Side-chain swaps in an antibody Fv against an Acetivibrio Knr4/Smi1-like protein

Target, a Knr4/Smi1-like domain-containing protein: MDYKEQILKLIQDYGEEDDFTGVSNSANILKVEEMLGLKLPKSYKWFIENYGHGGINGVEVYGISKADIPSCVRHTNNYRQYGLPVELVVIENCDEWLYCIDTGKMVDDECPIVRWDKNSKSTFLSFNNFYEYLYNRFNDNID

Starting Fv: VH: QVQLQESGPGLVAPSQSLSITCTVSGFSISNAYINWVRQPPGKGLEWLGMIMPRDRTSYNSALKSRLSISKDNSKSQVFLKMNSLHTDDTARYYCARSKGRRMKYWGQGTTLTVSS VL: DIVLTQSPASLSASVGETVTITCRASGNIDAELAWYQQKQGKSPQLLVYYSSNLKDGVPSRFSGSGSGTQYSLKINSLQPEDFGSYYCQHYYTLPYTFGGGTKLEIK

This is the structural model for those sequences.
Amino acid sequence: MDYKEQILKLIQDYGEEDDFTGVSNSANILKVEEMLGLKLPKSYKWFIENYGHGGINGVEVYGISKADIPSCVRHTNNYRQYGLPVELVVIENCDEWLYCIDTGKMVDDECPIVRWDKNSKSTFLSFNNFYEYLYNRFNDNID
Amino acid sequence: QVQLQESGPGLVAPSQSLSITCTVSGFSISNAYINWVRQPPGKGLEWLGMIMPRDRTSYNSALKSRLSISKDNSKSQVFLKMNSLHTDDTARYYCARSKGRRMKYWGQGTTLTVSS
Amino acid sequence: DIVLTQSPASLSASVGETVTITCRASGNIDAELAWYQQKQGKSPQLLVYYSSNLKDGVPSRFSGSGSGTQYSLKINSLQPEDFGSYYCQHYYTLPYTFGGGTKLEIK
């Protein structure tokens, strides 16, 4: 089962105008990596290149918005001040926790996705990679 | 075409309960985030709460003991219920659909007057 | 809860002028802030989200900016249709809150 193909179908079936900020080029992604001091997984770079920042079904995934500082950089730098491990990249704010890419565990250009609890500051493995994360977040946020 | 329309009783007495219905079309509430916002006459906007998929809810901290938000997917309706009404609850009540946590689509609102 | 303080509460300006409305948050909201316009007797309308992203169809004379706790909405070359009330709202953490509003009157 190809999660990328299923993500594309969910966006086709449920997507609306303004759900995403839009395409971004490779130079902007290199800037994100420089600003974070981290290498990003191939799947997340694909998301930023094609969608920028946003989501469907009430989900909002950080990346490159139209603001001066990319949203994934802004939120990651913010939470680094509050104990976020330096290898984590913040990709979604779920109020009581964050979903993050764990770049410290990169294998074959992919990273697991973890939940970081804002209060306990504990980290929990949640998904094996970004495609699995994105598919499940989009698909499970439906009654 | 995304549309939201509020309907309610218009006039209620103090201490009674309010029920306002938000009827939607052009989208499914099964995957939507629906907010309730009110505006007293001549005053600003006040966020009341939100219902999310899987019946998750969140409420304004000062009002949450009196508020309940629910929905019926088959009727395309979201319900705001408020108990123990005061004259201060007189306001125009809006429902609004969020996109990425921003309130992009708004109903026209319905006026509630709480008066003896 | 995060409190948003808008200023000024009201202002008057002439067509063609530039005006700026400010919104100060009681804590960091990381640019997760929207601006709404409400014309007399109408529902609020989204203008700006994520601090500086214009909703499709909003005239480019509107611009939002800010970071941390300080945000602003700027209207260049004010037009007659721009009068009304303006509200900031954060969506950084629940509960969401609105600023107190700014009434813009055209001279």

The heavy chain faces the target's acidic E16, D18 and D19 and its C-terminal D140 to D143. The light chain meets the helix bearing R74, H75, N78 and Y79, along with N93 and D95. Numbering is sequential along each chain, and binder residues are labelled heavy or light. All structures and outcomes are computed predictions, untested by experiment.

1. Heavy P53T: predicted to be a better binder than the start. Proline only rests against target N141, whereas threonine also hydrogen-bonds to its side chain and backbone. A small polar group appears to suit this spot, and the swap is kept.

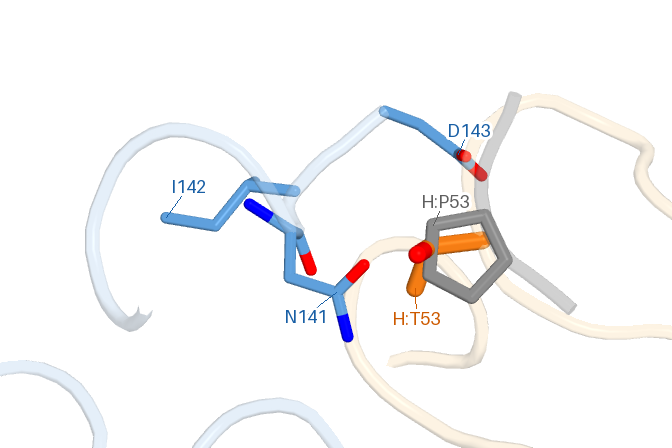
Heavy P53T near target N141, I142 and D143, with the old side chain gray, the new one orange and target residues blue. Throughout, dashed lines are the polar contacts of just the one model drawn; some don't hold up in repeat predictions, and the text doesn't count them.

2. In simulations, light E32I is predicted to bind less favorably than the best design so far. Isoleucine still touches target H75 but cannot make glutamate's hydrogen bonds to Y62 and N93, which likely explains the decline.

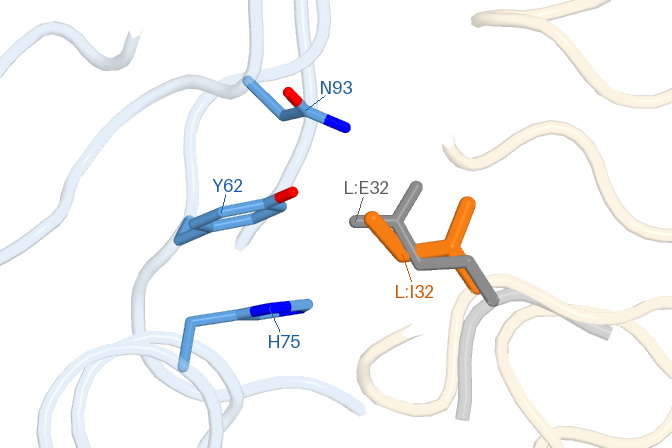
Light E32I with target Y62, H75 and N93.

3. The light A31D mutant is expected to bind less tightly than the best design so far. Aspartate adds a salt bridge to target R74, which alanine merely touches, while light N53 loses a hydrogen bond to the target A67 backbone. The new charge pair may not repay the cost of shedding water.

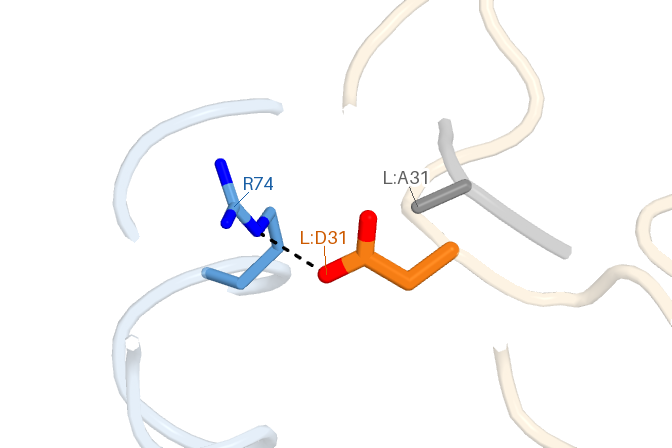
Light A31D beside target R74.

4. With light T93I installed, the Fv is predicted to be a superior binder. Threonine only grazes target D95, while isoleucine lies against it, so a closer fit may be responsible. Other light-chain contacts also shift. The swap is carried forward.

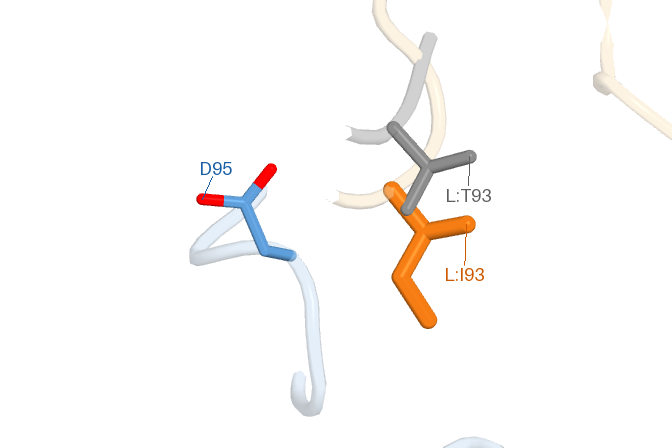
Light T93I beside target D95.

5. Heavy Y33E: predicted to be a far worse binder. Tyrosine covers target G58 and hydrogen-bonds to N141; glutamate hardly reaches G58 and loses the bond. Glycine leaves room for a ring to lie close, which a shorter, charged side chain seems unable to exploit.

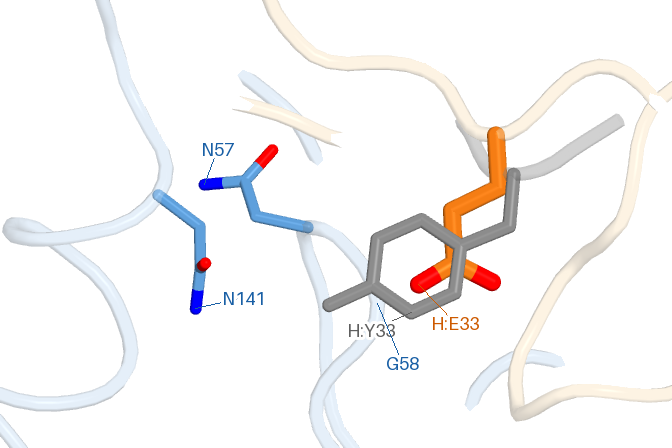
Heavy Y33E with target N57, G58 and N141.

6. In simulations, heavy R54K with light N53V is predicted to bind more favorably than the best design so far. Lysine gives up arginine's hydrogen bonds to the target backbone at D140 and I142, keeping the main-chain bond to D143. Valine loses asparagine's bond to target S65 but sits against K66 as well as A67. That nonpolar contact may help, although the swaps are not tested separately. Both are kept.

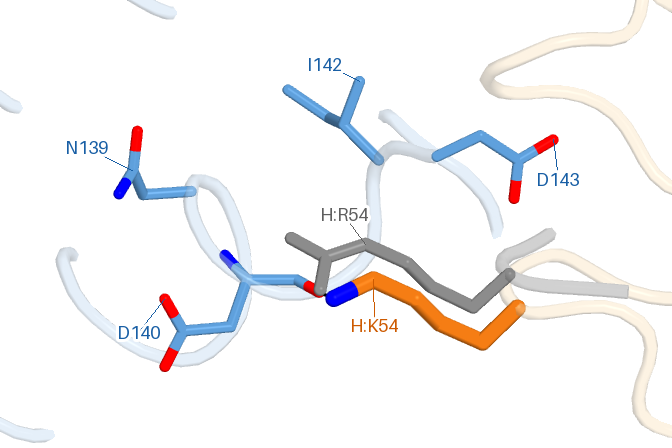
Heavy R54K near target N139, D140, I142 and D143.

7. Heavy Y33E, applied to the updated design, is expected to bind far less tightly. The G58 contact again fades and the bond to target N141 disappears; heavy T53 also loses its bond to the N141 backbone. The tyrosine may help seat its neighbors.

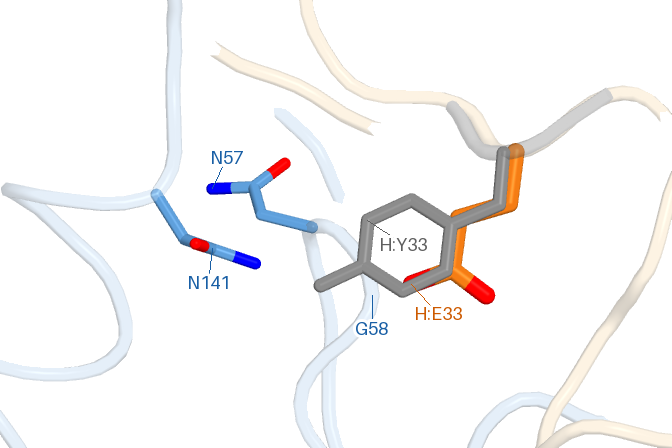
Heavy Y33E near target N57, G58 and N141.

8. With heavy A32S installed, the Fv is predicted to be about equivalent to the best design so far. Neither side chain touches the target consistently, so the added hydroxyl has no evident partner. Alanine stays.

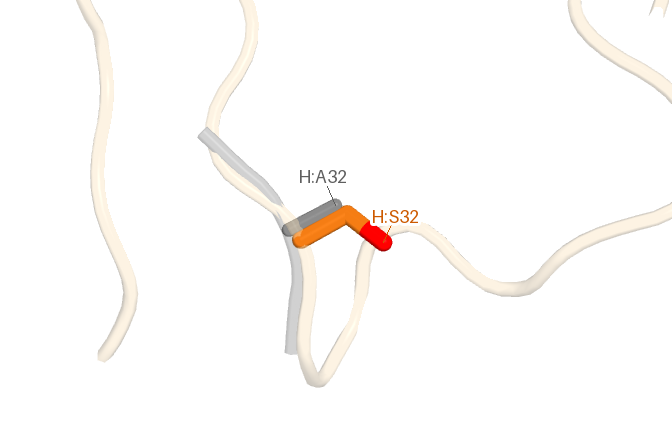
Heavy A32S, with no target residue close enough to draw.

9. Light S51A: probably a neutral change. Neither residue makes a lasting target contact in this pose, and the loss of hydrogen bonds from light D30 to target N78 and light E32 to target N93 has little apparent cost. Serine stays.

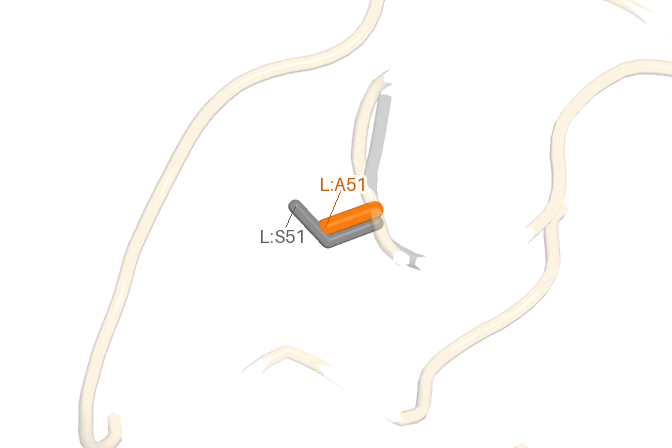
Light S51A, with no target residue within drawing range.

10. In simulations, heavy F27Q with light L94I is predicted to bind far less favorably than the best design so far. Glutamine gains a hydrogen bond to target E16, which phenylalanine only brushes. Isoleucine still touches target D95 but loses leucine's main-chain bond to it, and heavy T53 loses its bond to the target N141 backbone. Removing the ring or branching the side chain nearer the backbone could distort a loop, but neither swap is isolated.

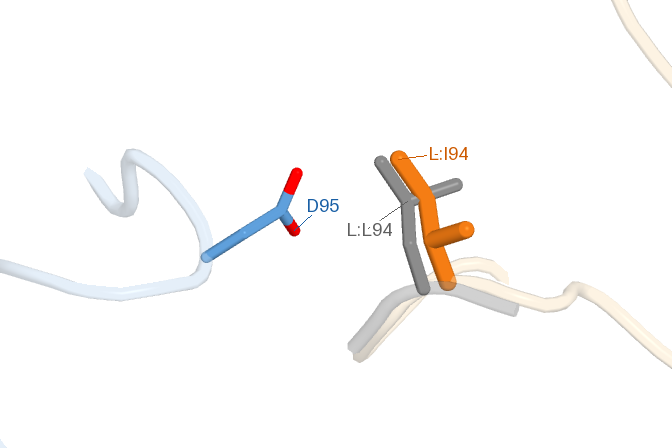
Light L94I beside target D95.

11. The mutant combining heavy Y33Q with light D30Y, Y92Q and L94Y is expected to bind less tightly. Heavy Q33, like glutamate before it, loses the bond to target N141 and scarcely meets G58. Light Y30 abandons aspartate's bonds to target H75 and N78 to lie against Y79 and Y82. Light Q92 loses target Y79 while adding a main-chain bond to K118, and light Y94 preserves the D95 contacts. The lost side-chain bonds plausibly contribute, though no single swap can be blamed.

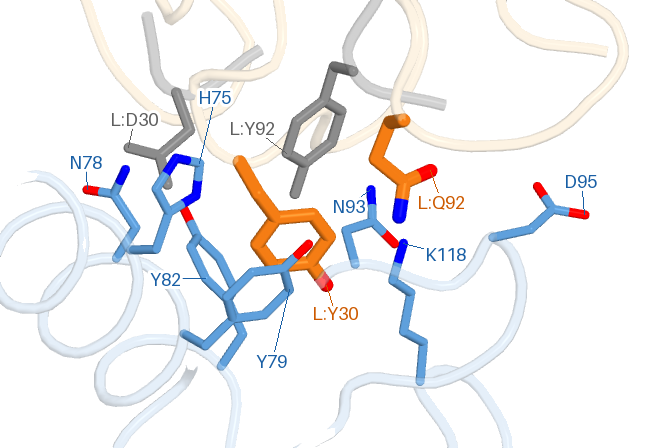
Light D30Y and Y92Q with target H75, N78, Y79, Y82, N93, D95 and K118.

12. With heavy R56Y and light Y50K installed, the Fv is predicted to be a greatly inferior binder. Beforehand, heavy R56 hydrogen-bonds to target N141, while light Y50 lies against target A67, S71 and H75 and bonds to H75. The mutant cannot be placed reliably on the target, so its contacts offer no explanation.

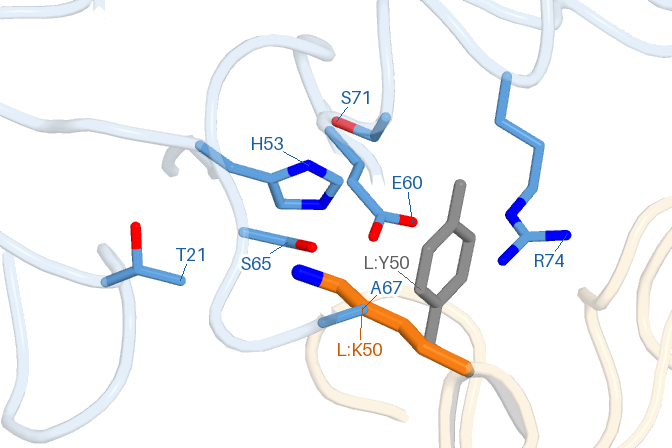
Light Y50K, laid onto the earlier design's pose, with target T21, H53, E60, S65, A67, S71 and R74.

13. Light A31G, Y50H, Y92L and L94R together: predicted to be a better binder. Light G31 largely withdraws from target R74, which now hydrogen-bonds to light S51. Light H50 exchanges the tyrosine's partners for contact with target H53 and a bond to E60. Light L92 loses target Y79 but keeps the main-chain bond to N93. Light R94 retains the main-chain bond to target D95 and adds a salt bridge, as does heavy R101. Better pairing with this acidic residue may help, but credit belongs to the whole set, which is kept.

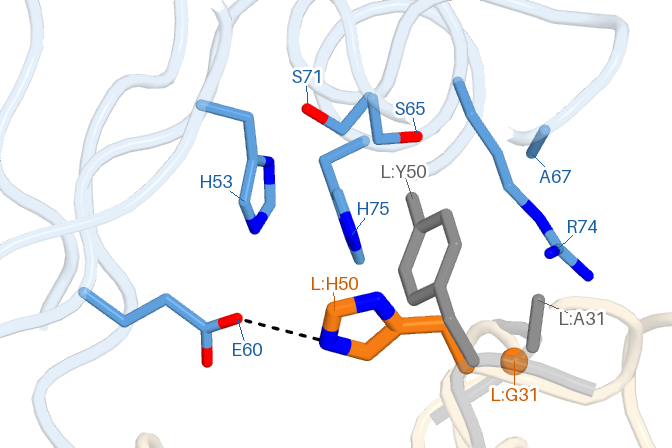
Light Y50H and A31G with target H53, E60, S65, A67, S71, R74 and H75.

14. In simulations, light S51Y is predicted to bind about as favorably as the best design so far. Tyrosine trades serine's bond to target R74 for one to D68 and leans on A67 and R74. Gains and losses seem to cancel, and serine stays.

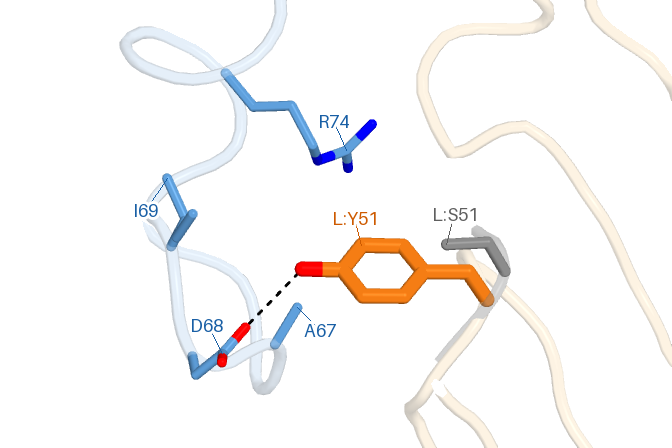
Light S51Y with target A67, D68, I69 and R74.

15. The light I93V mutant is expected to bind about as well as the best design so far. Valine also rests against target D95, suggesting that either branched nonpolar residue suffices. Isoleucine stays.

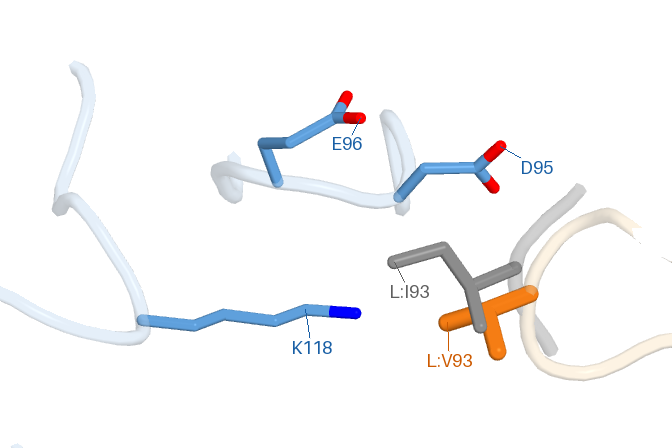
Light I93V with target D95, E96 and K118.

The best design overall is mutant 13, predicted to bind far better than the start. It carries heavy P53T and R54K and light A31G, Y50H, N53V, Y92L, T93I and L94R.

Final Fv: VH: QVQLQESGPGLVAPSQSLSITCTVSGFSISNAYINWVRQPPGKGLEWLGMIMTKDRTSYNSALKSRLSISKDNSKSQVFLKMNSLHTDDTARYYCARSKGRRMKYWGQGTTLTVSS VL: DIVLTQSPASLSASVGETVTITCRASGNIDGELAWYQQKQGKSPQLLVYHSSVLKDGVPSRFSGSGSGTQYSLKINSLQPEDFGSYYCQHYLIRPYTFGGGTKLEIK

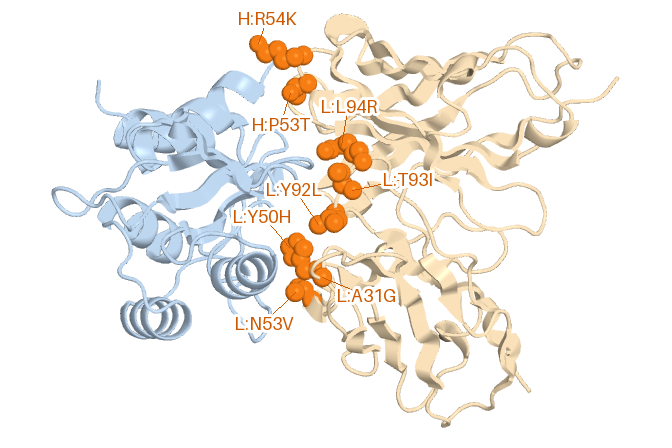
The final complex, with the target pale blue, the binder pale orange and side chains that differ from the start as orange spheres.

The predictions favor a firm hold around target G58 and N141, with tyrosine at heavy 33 and threonine at heavy 53. They also favor a hydrogen-bonding side chain at light 32, facing target Y62 and H75, and isoleucine or valine at light 93 against target D95. The final model meets the acidic surface with positive charge: heavy R97, K99 and K104 at target E16, D18 and D19, heavy R102 at E60, heavy K71 at D143, and heavy R101 and light R94 at D95. These pairings are not tested individually, and heavy K54 and light G31, H50, V53, L92 and R94 are supported only in combination. Heavy 32 and light 51 tolerate the swaps tried.

The predictions argue against glutamate at heavy 33, isoleucine at light 32 and aspartate at light 31, despite its salt bridge. They also disfavor heavy F27Q with light L94I, heavy R56Y with light Y50K, and the combination in mutant 11.